Editing a minibinder against a bacterial carboxymuconolactone decarboxylase family protein

The target was a bacterial carboxymuconolactone decarboxylase family protein with the sequence: MECRPDLLAANWAKTKATLFAGRLPLTTKVLMGVVVSAVRGSTGTLAPFLRLLISRADVGRPVLAAVMENRLDDPALSPVEGAVLTFARAAAADLRPSKEGLRAAGLDDEEIFEVVATVDLATSLGAFTDGLGIEPELSSP

The starting binder had the sequence: DLIKFYERILDLIDENSKSPEAINYRISLKAFIEAKKELKKRGYSSDEEFYKLAKKKYKKKIAKLN

Predicted complex (target, then binder):
Amino acid sequence: MECRPDLLAANWAKTKATLFAGRLPLTTKVLMGVVVSAVRGSTGTLAPFLRLLISRADVGRPVLAAVMENRLDDPALSPVEGAVLTFARAAAADLRPSKEGLRAAGLDDEEIFEVVATVDLATSLGAFTDGLGIEPELSSP
Amino acid sequence: DLIKFYERILDLIDENSKSPEAINYRISLKAFIEAKKELKKRGYSSDEEFYKLAKKKYKKKIAKLN
């Protein structure tokens, strides 16, 4: 695990910039990680993304139930939450997701970039952890 | 308590849901719960050992669906 600390540091820097900074709420991006992990079958990232929810008290039970039941059009989801999670689900399934739903929900280009970056992060971490059997660095200090 | 947390999430999912995503969440959560219980019984608490064991249990459960 510690044979390339430079690569582990780079993964943490990307995770920190993507999840723990930016304009989108942390909880929304963590839920995107949950959706991407599940669609791609990446148990190595599903567990740590879910664990981040226990340390973040702002996830409502109706939102979590909608996500776990794959009801991304559920009225418990805000328009932004629904649009972002729907985008993440499609992107993770290698479909061609449209940015139009994101724009209709009010996201600007910077926020859309952040959505894409979050999906990319969850996908790449899943491949990395599954390939090497190592824990991703998702924990907050 | 992660076991109770995973059990609470699992309770949100209809057991009879045919959604592939909901099925995958259910199987994953069951694997996480079993792995945590097994490691607690053995006295282990390493995150690396948990993820390795959980992945093994997940793959076994997925194979039974086929």

All structures and changes in binding described here were computed, and none was measured.

Introduced into the binder's first helix, L12->V gave a greatly improved predicted affinity. Leucine had rested against target L64 and A65, and valine kept both while also meeting target R61. Nearby, binder D11 gained a salt bridge to R61 and binder S17 a hydrogen bond to target E69, although contacts with target L46, N70 and D130 were lost elsewhere. The shorter side chain may have let the helix settle more snugly. This variant became the working design.

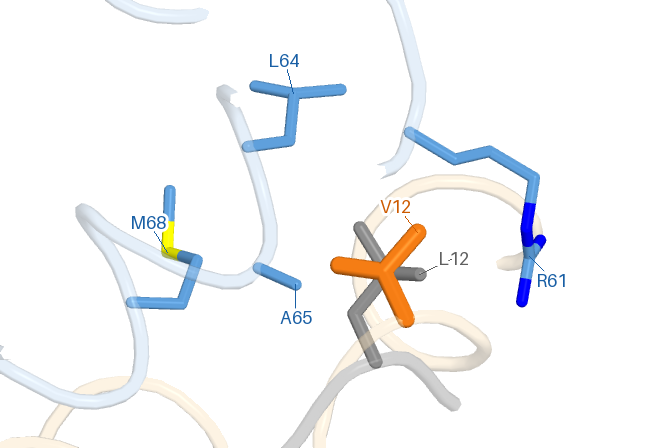
Binder edit L12->V, with the old side chain in gray, the new one in orange, and target R61, L64, A65 and M68 in blue. Dashes in these pictures mark polar contacts in a single prediction; the description keeps to bonds found in a majority of the models.

In terms of predicted binding, K52->F left the binder on par with the working design. Neither lysine nor phenylalanine made a lasting contact from this position in the third helix, so the added hydrophobic surface apparently had nothing to cover. K52 was retained.

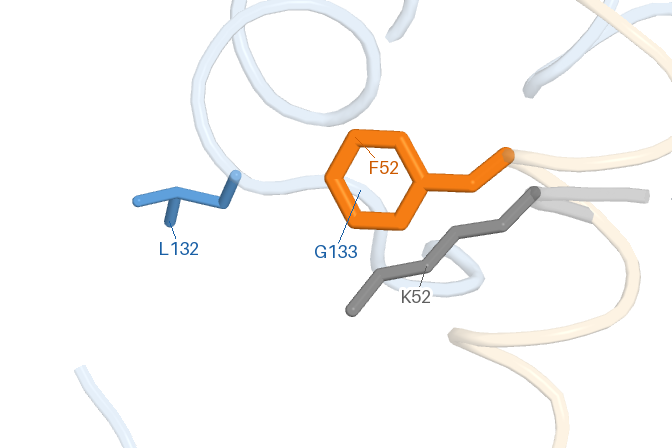
Binder edit K52->F, shown with target L132 and G133.

Computed affinity after Y51->R stood level with that of the working design. The tyrosine, in the third helix, had lain against target A47, P48 and E135. Arginine ran along target G44 and the loop from G133 to E135, forming a hydrogen bond to the G133 backbone and a salt bridge with E135. These polar gains may only have repaid the loss of ring packing, and the edit was not kept.

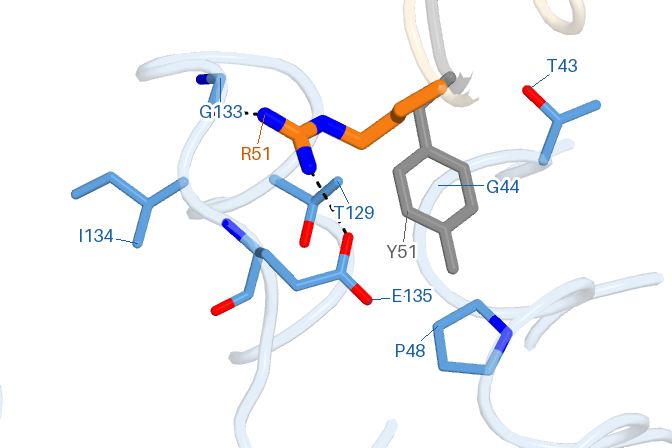
Binder edit Y51->R among target residues including G44, P48, G133, I134 and E135.

With F50->M in place, the target was predicted to be engaged far worse than by the working design. The phenylalanine, also in the third helix, had covered target A47, whereas methionine only grazed target R51. A flexible chain was probably a poor substitute for a flat ring over the small alanine. The edit was discarded.

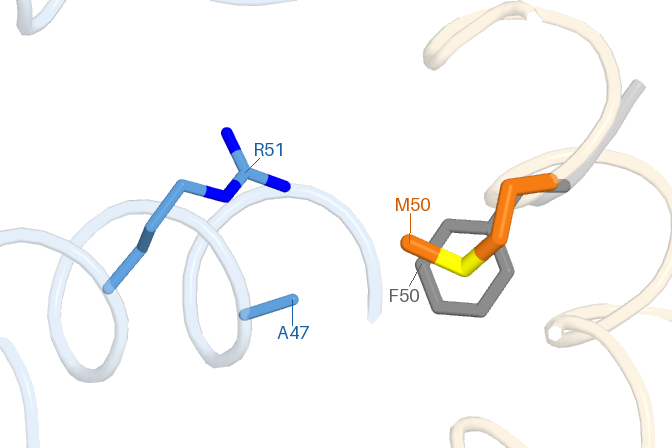
Binder edit F50->M beside target A47 and R51.

The modelled interface after F50->L was far less stable. The binder could no longer be placed reliably on the target, so leucine's contacts were unknown. Since both methionine and leucine failed to replace the ring at target A47, the position seemed to need phenylalanine's shape as well as its hydrophobicity, perhaps partly to support the binder's own fold. F50 stayed.

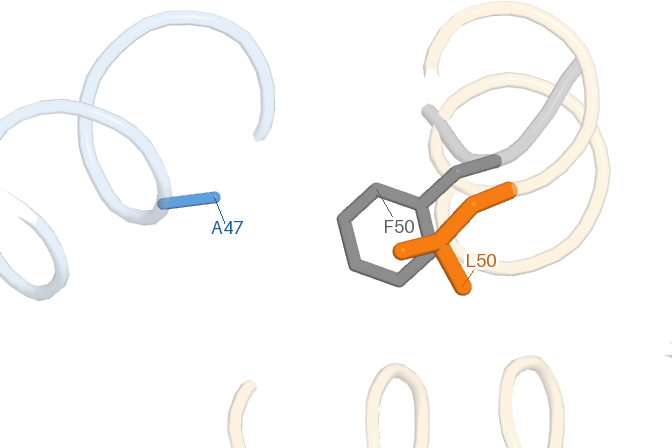
Binder edit F50->L, shown with target A47.

Introduced into the second helix, A22->M severely compromised the predicted affinity. Alanine had sat against target E69, with its backbone hydrogen bonded to that of target M68. The methionine variant had no dependable binding arrangement. Where two backbones approach so closely, there is probably little room for a long side chain, and alanine was kept.

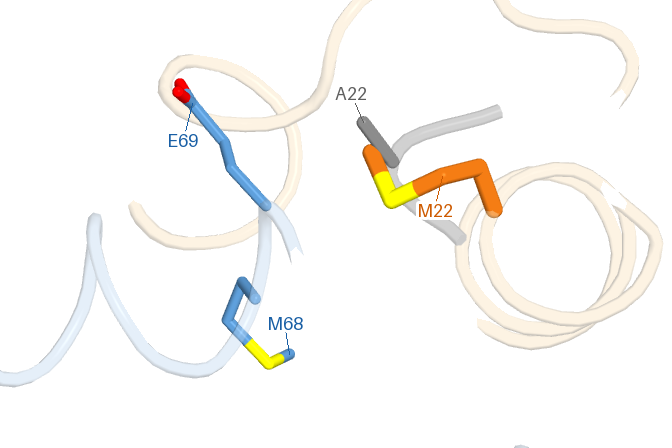
Binder edit A22->M, shown with target M68 and E69.

For binding the target, F5->L together with Y51->A was predicted to make the binder superior to the working design. In the first helix, F5 had contacted target L50, L53 and I54, while leucine met target R51 and I54. At binder position 51, alanine gave up the tyrosine's contacts with target A47, P48 and E135 and touched I134 instead. Binder Y6 also gained a hydrogen bond to target R51, and binder I9 exchanged target M68 for I54. Smaller side chains may have allowed the helices to reseat, but neither edit could be credited alone. Both were carried forward.

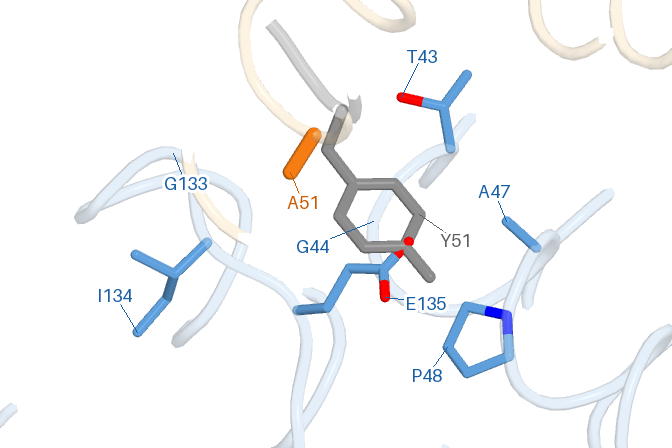
Binder edit Y51->A among target residues including A47, P48, I134 and E135.

Expected affinity after L5->I and Y6->R stood far below that of the working design. L5 had leaned on target R51 and I54, and Y6 had both touched and hydrogen bonded to R51. No trustworthy placement emerged for the variant. The new arginine may have been repelled by target R51, or the beta-branched isoleucine may have fitted the helix poorly, but the effects could not be separated. Both edits were dropped.

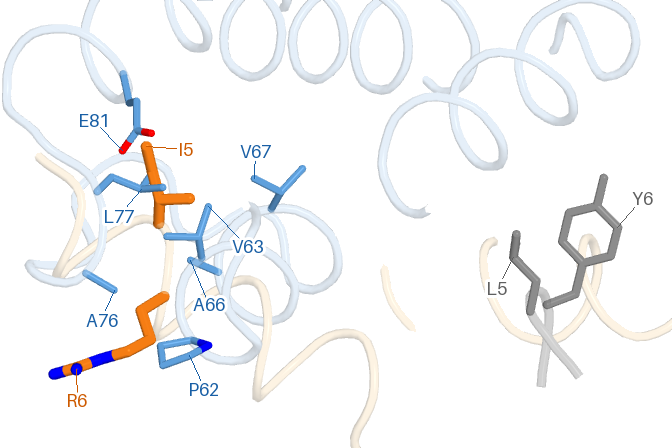
Binder edits L5->I and Y6->R, superimposed on the earlier design's pose, with target residues including P62, V63, A66 and V67.

With A22->I in place, the modelled binder engaged the target far worse than the working design did. Alanine had nestled against target E69, while the isoleucine variant had no well-defined position on the target. As with methionine, the likely difficulty was too much bulk in a tight space. A22 again remained.

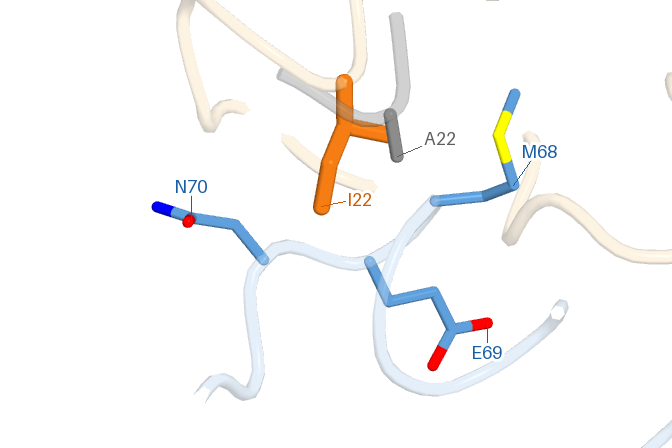
Binder edit A22->I, shown with target M68, E69 and N70.

The interface after L5->Y was predicted to be about as stable as before. Tyrosine kept leucine's contact with target I54, traded R51 for L50, and hydrogen bonded to the L50 backbone. Elsewhere, binder I9 and A22 regained contacts with target M68, but hydrogen bonds from binder Y6 to target R51 and from binder D11 to target R61 disappeared. Position 5 could evidently accommodate a ring, with gains and losses that seemed to cancel. The working design kept leucine.

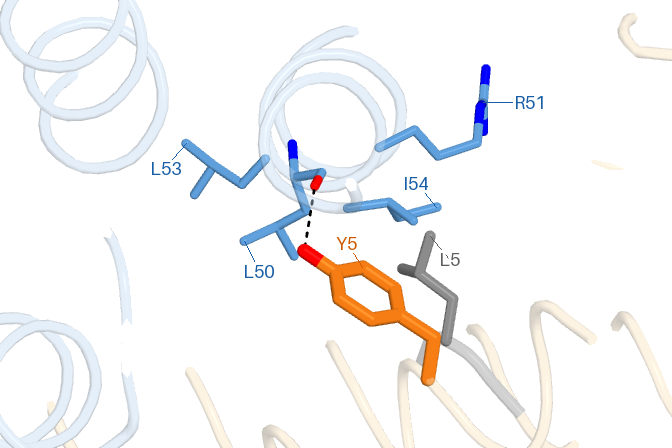
Binder edit L5->Y beside target L50, R51, L53 and I54.

Introduced into the third helix, E48->Q conserved the computed affinity. Glutamate had lain against target I134, whereas glutamine only brushed target M1 and G133. Neither the negative charge nor that particular contact appeared to matter much, and the edit was not adopted.

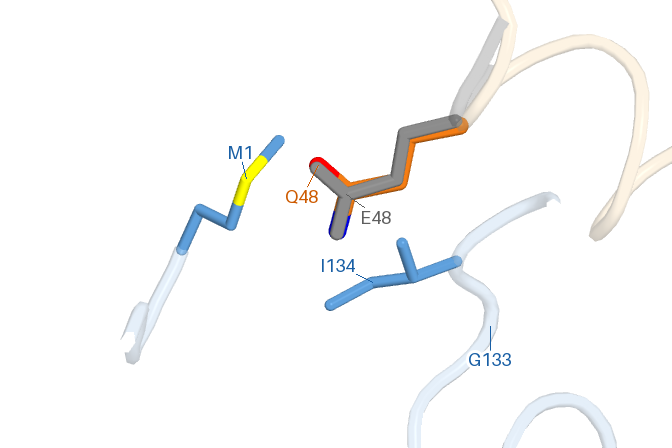
Binder edit E48->Q, shown with target M1, G133 and I134.

In terms of expected binding, L2->N made the binder superior to the working design. Leucine, near the start of the first helix, had pressed against target R51, which asparagine scarcely reached. Farther along the helix, binder I9 recovered its contact with target M68. A small polar residue may have suited the charged neighbourhood and let the helix adjust, although the local contacts did not explain the gain by themselves. The edit joined the working design.

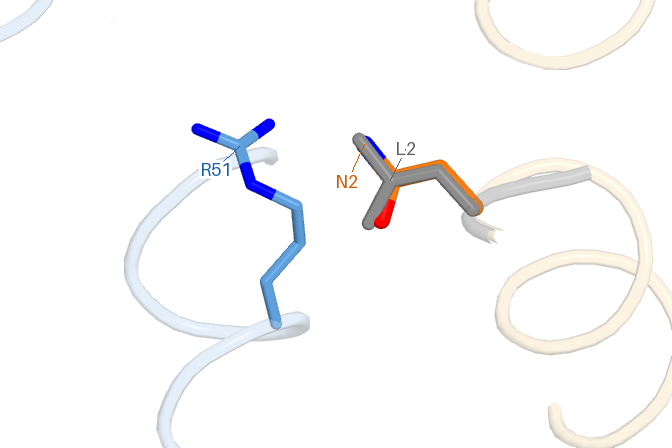
Binder edit L2->N near target R51.

Predicted affinity after D11->N stood level with that of the working design. In the first helix, asparagine preserved the hydrogen bond from its backbone to target R61 but lost aspartate's salt bridge to the same residue. The ion pair thus seemed dispensable, as is common where water competes for surface charges. D11 was left in place.

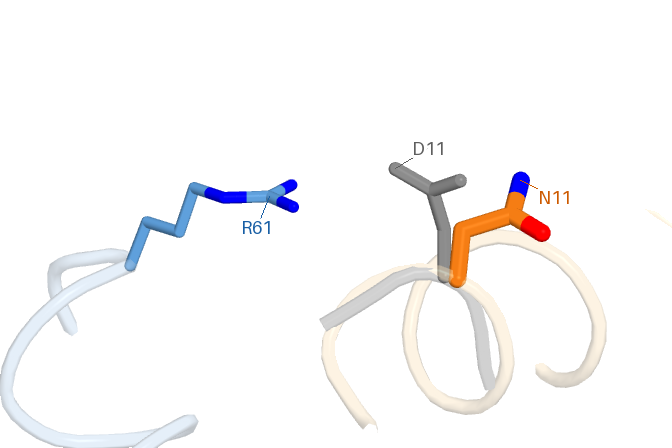
Binder edit D11->N beside target R61.

With A22->V and K52->E in place, the target was expected to be engaged worse than by the working design. Valine still met target E69, and binder residue 52 only skimmed target G133 before and after. However, hydrogen bonds from binder S17 to target E69 and from binder E21 to target N70 were lost. Crowding at position 22 would fit both these nearby losses and the earlier variants, though the charge reversal at 52 could have contributed. Neither edit was kept.

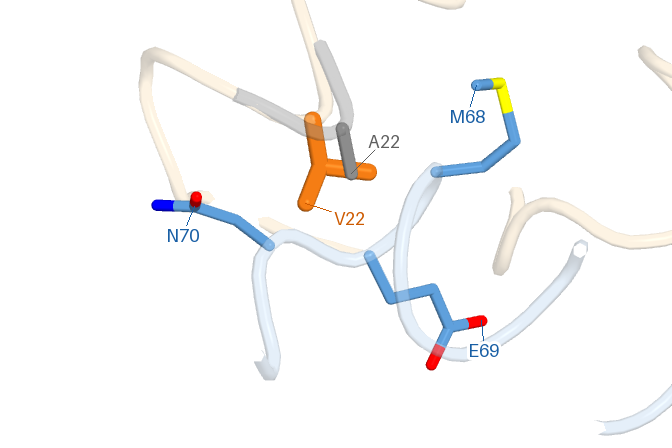
Binder edit A22->V beside target M68, E69 and N70.

The computed interface after Y25->M and Y58->N was much less stable. From the second helix, Y25 had spanned a hydrophobic patch formed by target V34, A38 and M68, while Y58 in the third helix had rested on target T43. Without these rings, the binder's placement became uncertain. Lost packing was a plausible cause, although the share of each edit was unknown, and both tyrosines were retained.

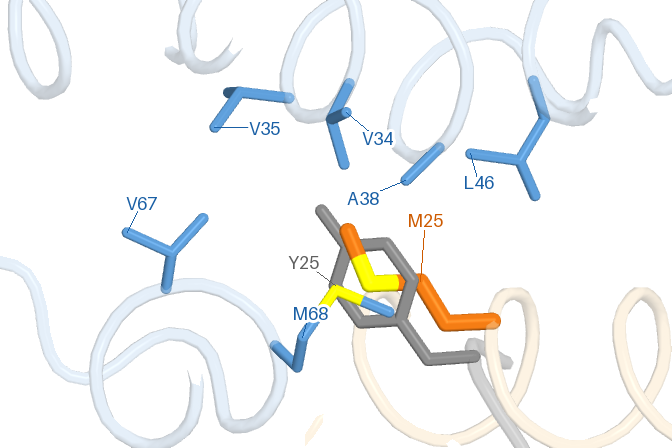
Binder edit Y25->M, shown with target V34, V35, A38, L46, V67 and M68.

Introduced together, S17->D and Y25->I gave a sharply reduced predicted affinity. S17, in the loop after the first helix, had hydrogen bonded to target E69, and Y25 had covered target V34, A38 and M68. The variant yielded no reliable complex. Aspartate may have been repelled by E69, and isoleucine may have lacked the ring's reach. Both variants lacking Y25 had now fared very poorly, which suggested its importance without isolating it. The working design was unchanged.

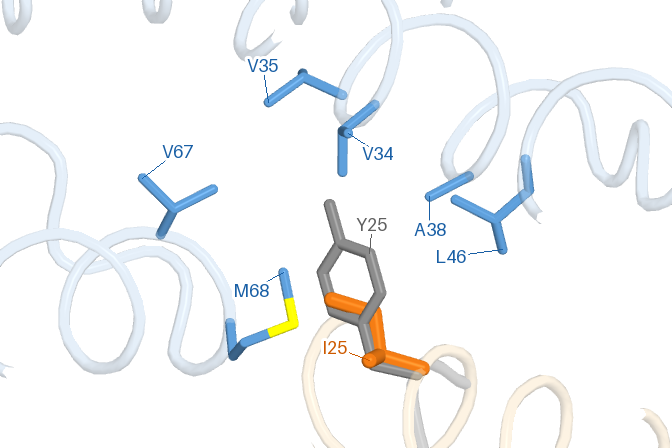
Binder edit Y25->I, superimposed on the earlier design's pose, with target residues including V34, A38 and M68.

In modelled binding, L5->D with V12->S made the binder inferior to the working design. Aspartate kept contact with target I54 but lost R51, forming no salt bridge despite their opposite charges. Serine held on to target L64 but lost R61 and A65, and the salt bridge from binder D11 to R61 also broke. Both edits put small polar groups against largely hydrophobic surface, which probably loosened the first helix's hold. Neither was carried forward.

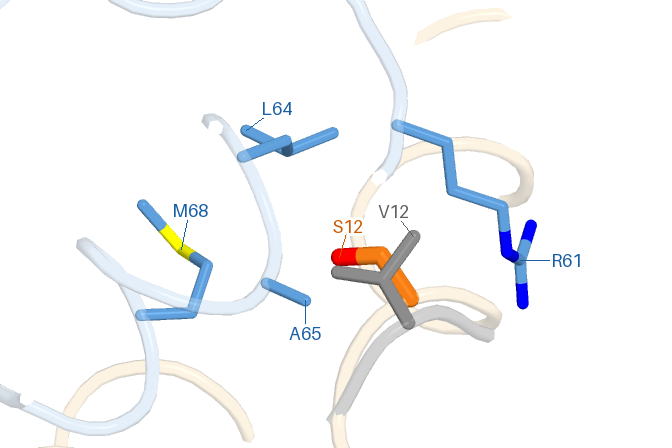
Binder edit V12->S, shown with target R61, L64, A65 and M68.

Affinity after F32->H was predicted to stand far below that of the working design. This phenylalanine in the second helix had contacted target T43, L46 and A47. Histidine kept T43 and A47 and gained a hydrogen bond to target E135, but lost L46. Among other rearrangements, binder F50 left target A47 and binder I9 left target L64. The new hydrogen bond apparently could not make up for a smaller, more polar ring and the disturbed packing, so F32 was retained.

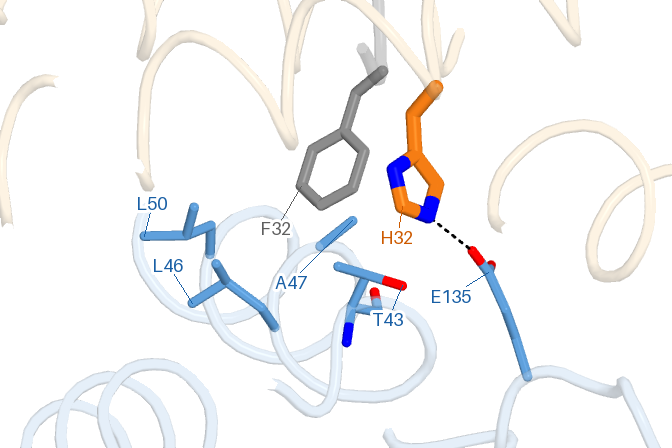
Binder edit F32->H among target T43, L46, A47, L50 and E135.

The best design overall carried L2->N, F5->L, L12->V and Y51->A. It had a confidently modelled interface and was predicted to bind far better than the starting binder. Its sequence was: DNIKLYERILDVIDENSKSPEAINYRISLKAFIEAKKELKKRGYSSDEEFAKLAKKKYKKKIAKLN

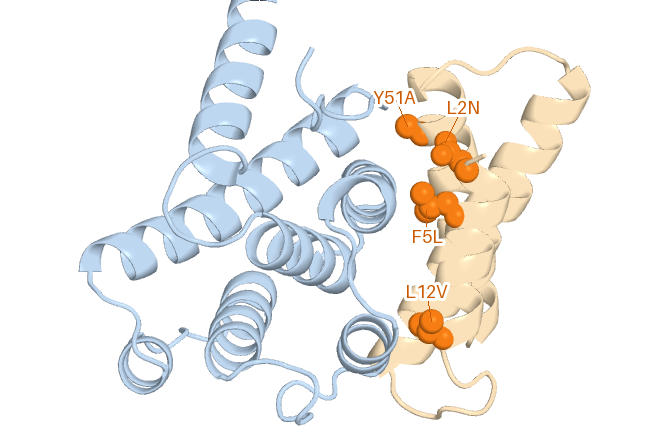
The whole final complex, with the target in pale blue, the binder in pale orange, and side chains that differ from the start as orange spheres.

Taken together, the predictions favored hydrophobic side chains along the binder's first helix and just beyond it, where L5, I9, V12 and I13 covered target L50, I54, L64, A65 and M68. Compact valine was much preferred to leucine at position 12, while position 5 accepted leucine or tyrosine. They also favored phenylalanine at binder positions 32 and 50, around target A47, and probably tyrosine at 25, over target V34, A38 and M68. Alanine was best at binder position 22, near the hydrogen bonds from binder D14, S17 and E21 to target E69 and N70. Asparagine was preferred to leucine at binder position 2, whereas alanine at 51 was tested only alongside F5->L.

The predictions argued against enlarging binder residue 22, replacing the phenyl rings at 32 or 50, or making 5 and 12 both small and polar. Single edits that added or removed a charge at binder positions 11, 48, 51 and 52 made little difference, which suggested that predicted binding to this target depended more on well-fitted hydrophobic side chains than on additional salt bridges.